# Designing a minibinder against a DNA gyrase inhibitor

The target is the DNA gyrase inhibitor of *Pectobacterium carotovorum* subsp. *carotovorum*.

Target sequence: MSIRIELAESMEVLSLRVVGPYYEKIPQGFDEILSWAREHHLSIDKSLAFYWDDPSKVEADELRADVAITCKEMPSTLPEDVGIRREVIPGGLYAVTHTIVENGDFAKAWDDFYKAINAQGYCPAGDICYESYLCDGSNGKWDIEIWQSVEAAN

Starting binder sequence: SSRRLNRTRNDTFPLMLMLRFYPELFVRLLEVASVDVLADVYVAARERFGNDADRILAVFERIADEMEAAGPDSYEDDDERLDAALDIVEAFQ

Here is the predicted structure of the unmutated complex.
Amino acid sequence: MSIRIELAESMEVLSLRVVGPYYEKIPQGFDEILSWAREHHLSIDKSLAFYWDDPSKVEADELRADVAITCKEMPSTLPEDVGIRREVIPGGLYAVTHTIVENGDFAKAWDDFYKAINAQGYCPAGDICYESYLCDGSNGKWDIEIWQSVEAAN
Amino acid sequence: SSRRLNRTRNDTFPLMLMLRFYPELFVRLLEVASVDVLADVYVAARERFGNDADRILAVFERIADEMEAAGPDSYEDDDERLDAALDIVEAFQ
């Protein structure tokens, strides 16, 4: 797997926290934020999923994630009572891969990604890891980027 | 069959994200139906079961089970695969 190490700038997102089993809450969260963006006539650039908890360590009903979008023009105000927030994802050092996931084998893609990070002399640092979806997966292939905050291993 | 649906990205993206978390089921489903068929089936399942993610997942597991058991020779084309899968959705409790 080919990866790059990037000193990234901060990124402004509109995000919606979801809590519960990822298989249920991530799709529901995207249904909500994408419908909201359409109602507000936003031009979406990126669709992102941020994972804040390890499913092997946290009970399914307590798993936290954010569904998020970037927009060409950020709205000046946000409606109350929708849970959608403007947030800034911090800049800094990230490992990144652009990959196509076939047959839904995301676990292999993440495993290969972390192996490549270690092979290049880096390790995960900080809390930020996310998927950026470049297509909707409808052709059986997921064109994505995978991002992890990192530091040099030494 | 005229059971094909017009889809938008917003109609199919949540299905693909759900299956992102169940890669073994996703592989099984792709062995019995195209992504186009599965997307039409997802819309029908959502119309019937709403946001009941457990039932939507369970009906896709049933589809994989029954269409694998029937075998590839049971279907002439994707329209027949769609009809079989939609019949399973309509019968599912």
């Amino acid at each position: 797997m080919s990866i790059r190490i990037e000193l990234a700038e901060s990124m402004e997102v509109l995000s919606l926290r979801v809590v519960g089993p990822y298989y249920e809450k991530i799709p529901q969260g995207f249904d909500e934020i994408l419908s909201w963006a359409r109602e507000h006539h936003l031009s979406i650039d990126k669709s992102l999923a941020f994972y804040w908890d390890d499913p092997s360590k946290v009970e399914a009903d307590e798993l936290r994630a954010d569904v998020a979008i970037t927009c060409k023009e950020m709205p000046s105000t946000l409606p109350e009572d929708v849970g959608i927030r403007r947030e800034v994802i911090p800049g800094g050092l990230y490992a990144v891969t652009h990959t196509i996931v076939e047959n839904g084998d995301f676990a292999k893609a993440w495993d290969d990604f972390y192996k490549a990070i270690n092979a290049q002399g880096y390790c995960p640092a900080g809390d930020i890891c996310y998927e950026s979806y470049l297509c909707d997966g409808s052709n059986g292939k997921w064109d994505i980027e995978i991002w992890q905050s990192v530091e040099a291993a030494n | 069959s005229s059971r094909r649906l017009n889809r938008t990205r917003n109609d199919t993206f949540p299905l693909m994200l759900m299956l992102r978390f169940y890669p073994e089921l996703f592989v099984r489903l792709l062995e019995v139906a195209s992504v186009d068929v599965l997307a039409d089936v997802y819309v029908a399942a959502r119309e019937r079961f709403g946001n009941d993610a457990d039932r939507i997942l369970a009906v896709f597991e049933r589809i994989a089970d029954e269409m694998e058991a029937a075998g590839p020779d049971s279907y002439e084309d994707d329209d027949e695969r769609l009809d079989a899968a939609l019949d399973i959705v309509e019968a599912f409790q």

All structures here are predicted, and the binding outcomes are computed from them rather than measured.

## The first helix and its flanking loops

The first mutant carries Y22V, and predicted binding improves greatly. With Tyr22 in this loop, the binder cannot be placed reliably on the target. Val22 makes no lasting contact itself, so the gain may come from removing a bulky ring that hinders docking. This mutant becomes the working design.

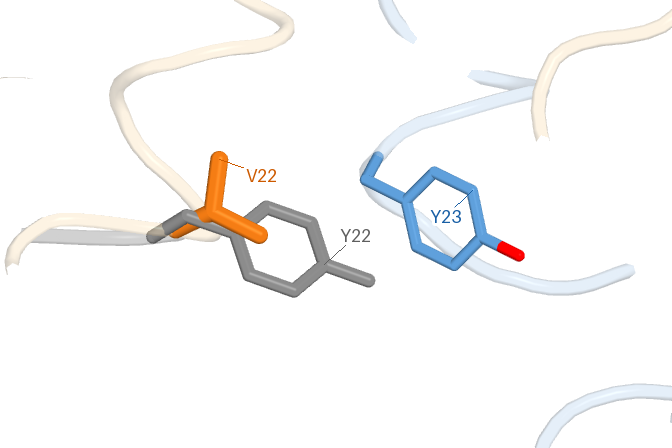
Y22V near target Tyr23, with the old side chain gray, the new one orange and the target blue. Here and below, any dashes link polar atoms that lie close in one sampled model; the description keeps to bonds found in a majority of the models.

Engineered into the working design, T8E and R9E preserve predicted binding. Binder position 8 stays free of the target, while position 9 trades a glancing contact with target Asp136 for a salt bridge to Arg38. The new charge pair brings no net benefit, and neither substitution is kept.

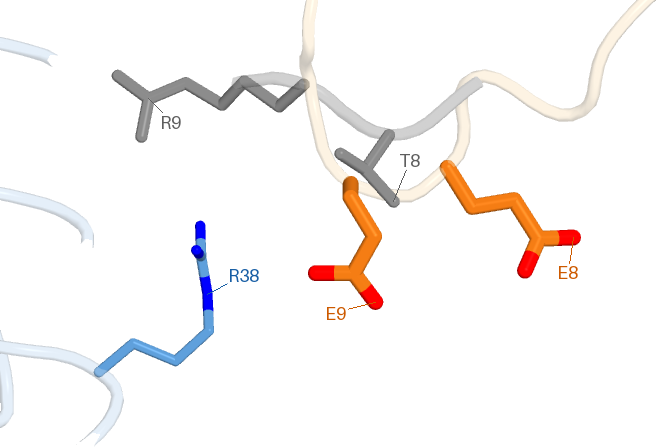
T8E and R9E near target Arg38, with the old binder superimposed on the new pose.

Carrying L17M and A45L, the binder is predicted to bind worse. Met17 meets the same target residues as Leu17 (Ile26, Pro27, Phe30, Tyr133 and Trp142), and position 45, in the third helix, has no stable contact either way. These contacts do not explain the loss, and the pair is dropped.

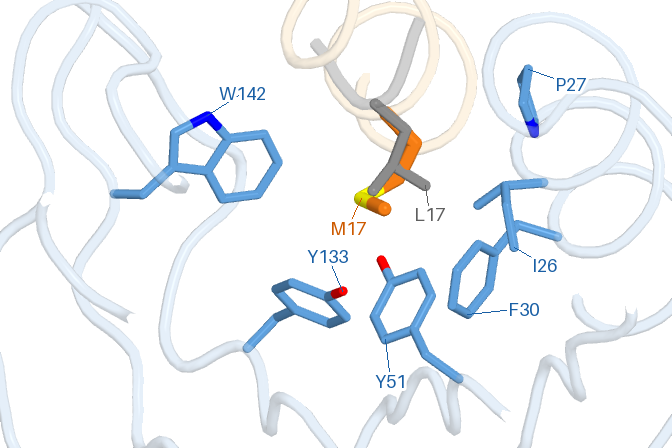
L17M among target Ile26, Pro27, Phe30, Tyr51, Tyr133 and Trp142.

What L17M and V22L do to predicted binding is strengthen it. Met17 lies against target Pro27, Phe30 and Tyr133, while Leu22 reaches target Tyr23, which valine does not. Binder Arg20 also gains a hydrogen bond to target Tyr51. Since the previous mutant shares L17M, the difference lies in adding V22L, omitting A45L, or both. This becomes the working design.

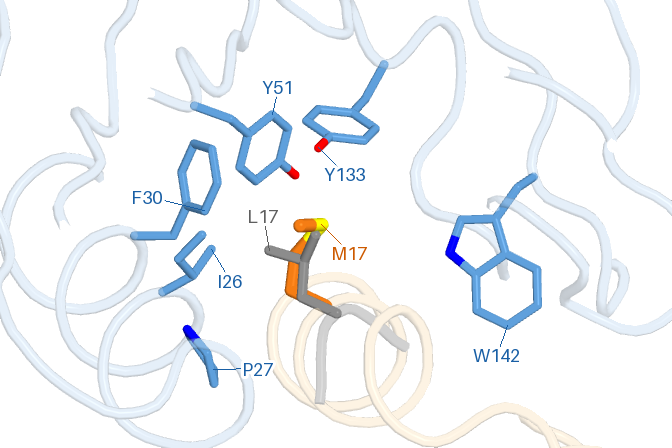
L17M surrounded by target Ile26, Pro27, Phe30, Tyr51, Tyr133 and Trp142.

## Contacts from the neighbouring helices

The pair M18H and L30R is worth a look, because it slightly impairs predicted binding. His18 rests on target Pro27 as methionine does. Arg30, in the second helix, hydrogen-bonds to the backbone of target Ser138, but binder Thr12 and Met16 lose contacts with that same loop, perhaps offsetting the new bond. Neither substitution is kept.

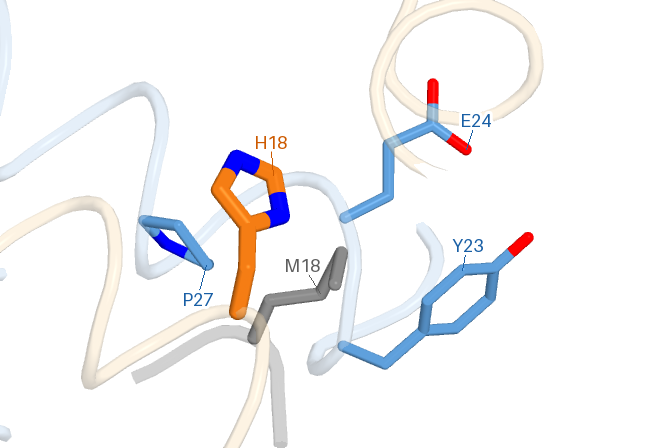
M18H beside target Tyr23, Glu24 and Pro27.

If the binder receives A53Y, it is expected to bind about as strongly. In the fourth helix, Ala53 touches only target Glu24, whereas tyrosine also covers Pro27 and Gln28. Contacts shift around the target's Asp136 loop as well, and the larger ring yields no overall advantage. Ala53 stays.

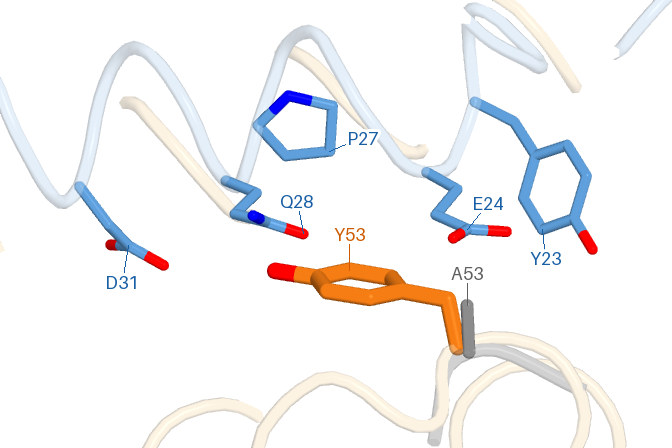
A53Y with target Tyr23, Glu24, Pro27, Gln28 and Asp31.

The next mutant combines M17I, F26Y and L30R, and predicted binding holds. Ile17 adds contacts with target Ile26 and Trp142. Binder Tyr26 hydrogen-bonds to the backbone of target Gly140 but gives up phenylalanine's packing against Gly104 and Trp142, and binder Arg30 only grazes the surface. Gains and losses may cancel, and the working design is unchanged.

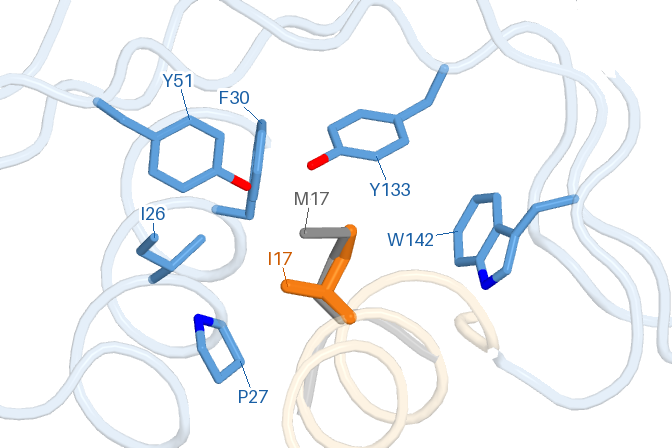
M17I among target Ile26, Pro27, Phe30, Tyr51, Tyr133 and Trp142.

## The hydrophobic patch around target Phe30

Introduced into the working design, F13M preserves modelled binding. Met13 keeps the ring's contacts with target Phe30, Leu34 and Tyr133, though not Asp136. A large nonpolar side chain apparently suffices here without being aromatic. With nothing gained, Phe13 stays.

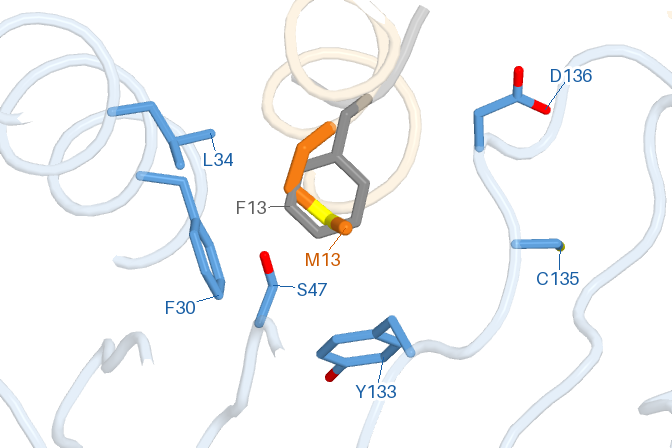
F13M with target Phe30, Leu34, Ser47, Tyr133, Cys135 and Asp136.

Carrying R9Q, the binder is predicted to bind like the working design. Arg9 only brushes target Asp136 and Ser138, and Gln9 finds no regular partner, so the positive charge seems dispensable. The substitution is not adopted.

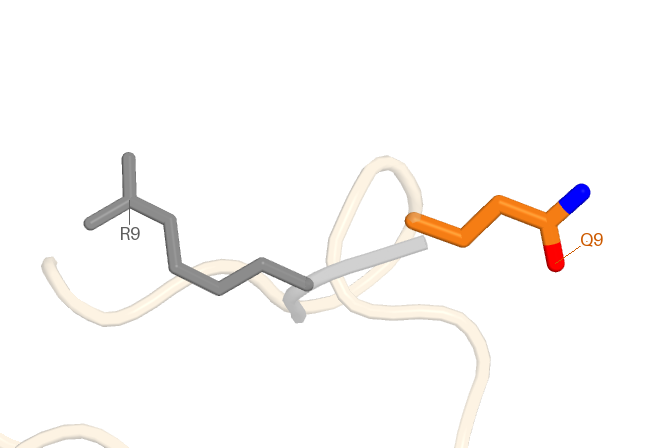
R9Q, with the old binder superimposed on the new pose and no target residue near enough to draw.

What R9Q and F13T together do to predicted binding is weaken it. Gln9 now touches target Asp136, while Thr13 retains target Phe30 and Leu34 but loses Tyr133 and Asp136. Because R9Q alone is neutral, F13T is the likely cause: threonine is probably too short and polar to cover the patch as phenylalanine or methionine does. The pair is discarded.

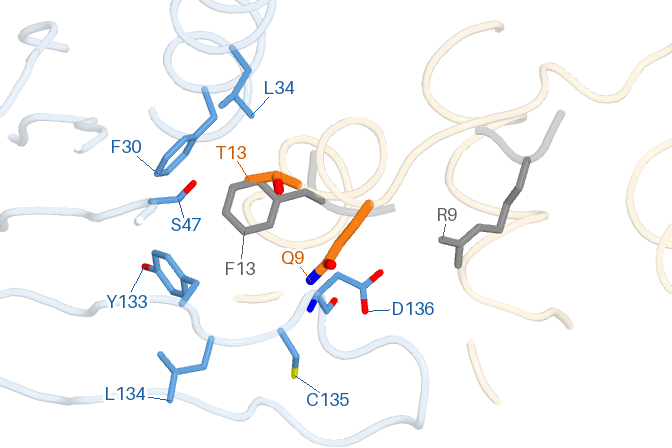
F13T and R9Q with target Phe30, Leu34, Ser47 and Tyr133 through Asp136.

The combination of P14L, M18H and A69E deserves attention, because it improves predicted binding. Pro14 touches only target Asp31, whereas Leu14 also reaches Phe30, and leucine generally suits a helix better. His18 adds a hydrogen bond to the backbone of target Tyr23, and binder Glu69 lies outside the interface. No substitution can be credited alone, and all three enter the working design.

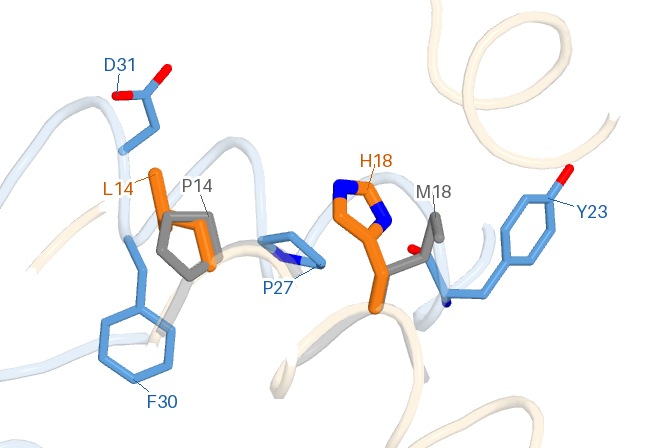
P14L and M18H beside target Tyr23, Pro27, Phe30 and Asp31.

## The polar rim

If the binder receives T12R, it is expected to bind less strongly. Arg12 keeps threonine's contacts with target Asp136 and Ser138 and adds a salt bridge to Asp136. However, binder Phe26 loses target Trp142, and binder Val35 loses target Ser138, suggesting that the long side chain disturbs nearby packing. Thr12 stays.

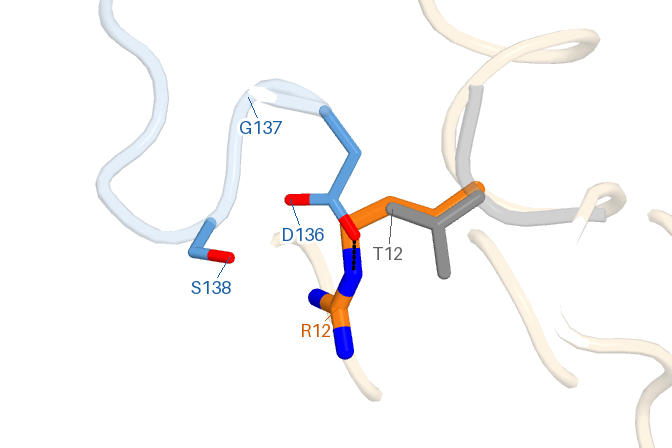
T12R beside target Asp136, Gly137 and Ser138.

The next substitution is L14R, and predicted binding worsens. Arg14 forms a salt bridge with target Asp31 and touches Pro27 and Gln28, but leaves Phe30. An exposed charge pair probably cannot repay the lost hydrophobic contact, so Leu14 is retained.

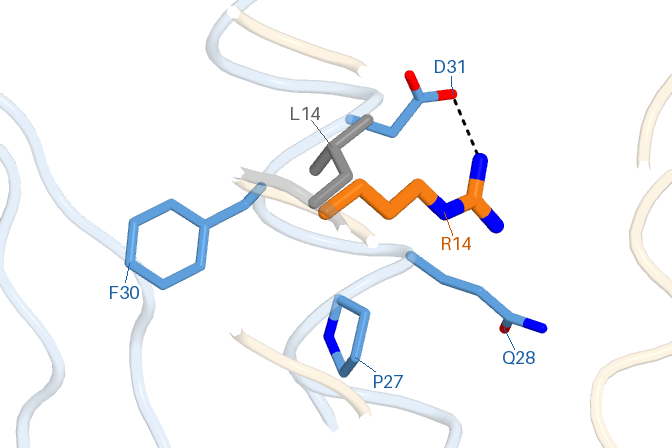
L14R with target Pro27, Gln28, Phe30 and Asp31.

Engineered into the working design, V27D and V35Q loosen modelled binding. Asp27 loses valine's contact with target Asn103, while Gln35 stays against target Ser138 and adds hydrogen bonds to it and to the Asn139 backbone. Polar groups must shed water to make such bonds, which may limit their value. Either substitution could be responsible, and both valines stay.

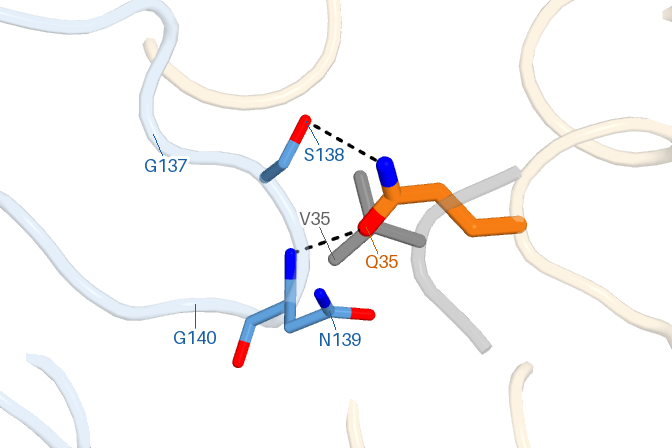
V35Q beside target Gly137, Ser138, Asn139 and Gly140.

Carrying R9P and H18Y, the binder is predicted to bind slightly better. Pro9 rests against target Arg38, replacing arginine's faint contact with Asp136. Tyr18 remains on target Pro27 but lacks histidine's hydrogen bond to Tyr23, so that bond appears inessential. The small gain cannot be apportioned, and both substitutions join the working design.

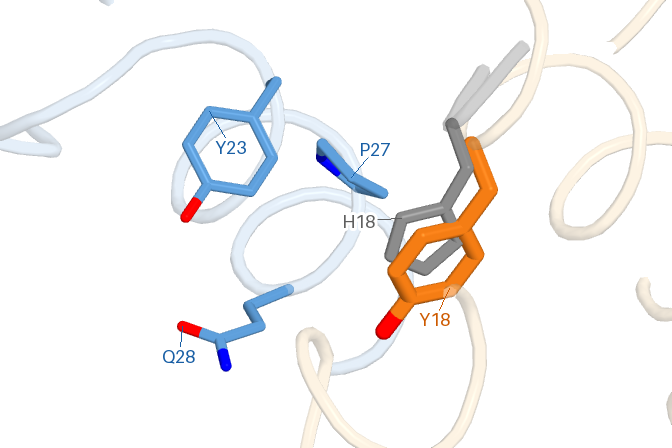
H18Y near target Tyr23, Pro27 and Gln28.

## The aromatic cluster and the adjoining target loop

What M17Q and Y18L do to predicted binding is leave it much as it is. Gln17 loses target Pro27 but keeps Phe30 and Tyr133, and Leu18 takes over tyrosine's contact with Pro27. Glutamine's similarity to methionine in length may explain why it is tolerated. The pair is not carried forward.

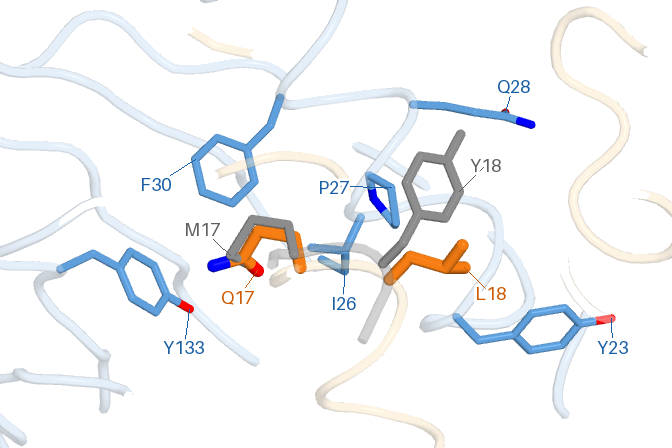
M17Q and Y18L with target Tyr23, Ile26, Pro27, Gln28, Phe30 and Tyr133.

R20L is worth examining, because it impairs predicted binding. Arg20 lies against target Phe106 and Trp142, hydrogen-bonds to Tyr51 and forms a salt bridge with Glu131. Leu20 keeps the aromatic packing and adds target Tyr133, but can make neither polar interaction, which probably accounts for the loss. Arg20 stays.

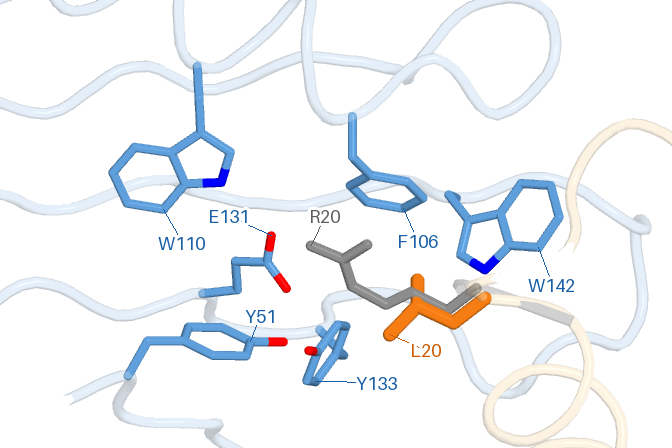
R20L among target Tyr51, Phe106, Trp110, Glu131, Tyr133 and Trp142.

If the binder receives T12N and P23R, it is expected to bind less strongly. Asn12 hydrogen-bonds to target Asp136 but loses Ser138. Arg23 keeps proline's contact with target Gly104, adding a salt bridge to Asp105 and a hydrogen bond to the Asn103 backbone. Meanwhile, binder Val27 and Asp54 lose their respective contacts with target Asn103 and Tyr23. These losses may outweigh the new bonds, though neither substitution is tested alone. Both are dropped.

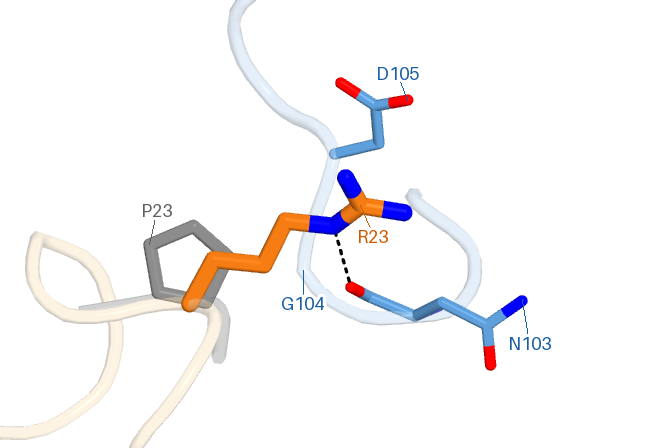
P23R beside target Asn103, Gly104 and Asp105.

## The whole interface

The best design overall is the one produced by R9P and H18Y. It differs from the start by R9P, P14L, L17M, M18Y and Y22L, has a confidently modelled interface, and is predicted to bind far better.

Final binder sequence: SSRRLNRTPNDTFLLMMYLRFLPELFVRLLEVASVDVLADVYVAARERFGNDADRILAVFERIADEMEEAGPDSYEDDDERLDAALDIVEAFQ

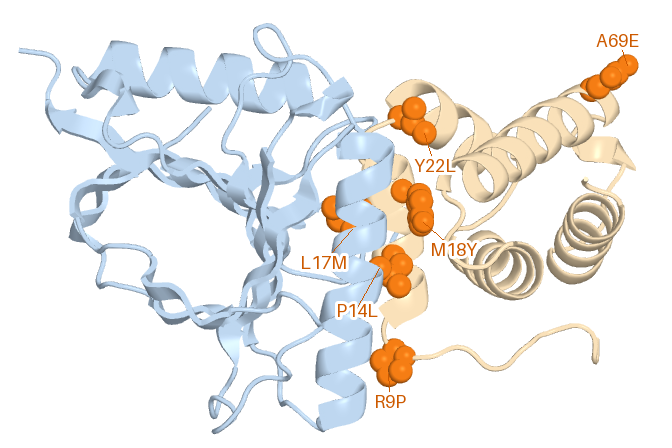
The final complex, with the target pale blue, the binder pale orange and side chains that differ from the start as orange spheres.

The predictions favor a binder whose first helix covers the target's hydrophobic patch at Phe30, Leu34 and Tyr133. This calls for a large nonpolar residue, phenylalanine or methionine, at binder position 13, with leucine preferred at 14. Position 20 favors arginine, which both lies against target aromatic rings and engages Tyr51 and Glu131. Binder positions 9, 17 and 18 are more permissive. At 22, the predictions favor valine or leucine over tyrosine, although Leu22 is not among the final design's steady contacts.

Around this core, binder Thr12, Leu30 and Val35 meet the target loop from Asp136 to Gly140, and binder Pro23, Phe26 and Val27 cover the loop at Asn103 and Gly104. Binder Phe21, Asp54 and Leu57 gather around target Tyr23.

The predictions argue against a small polar residue at binder position 13, leucine at 20, and arginine at 12 or 14. More generally, they favor preserving close packing over adding salt bridges or hydrogen bonds at the rim.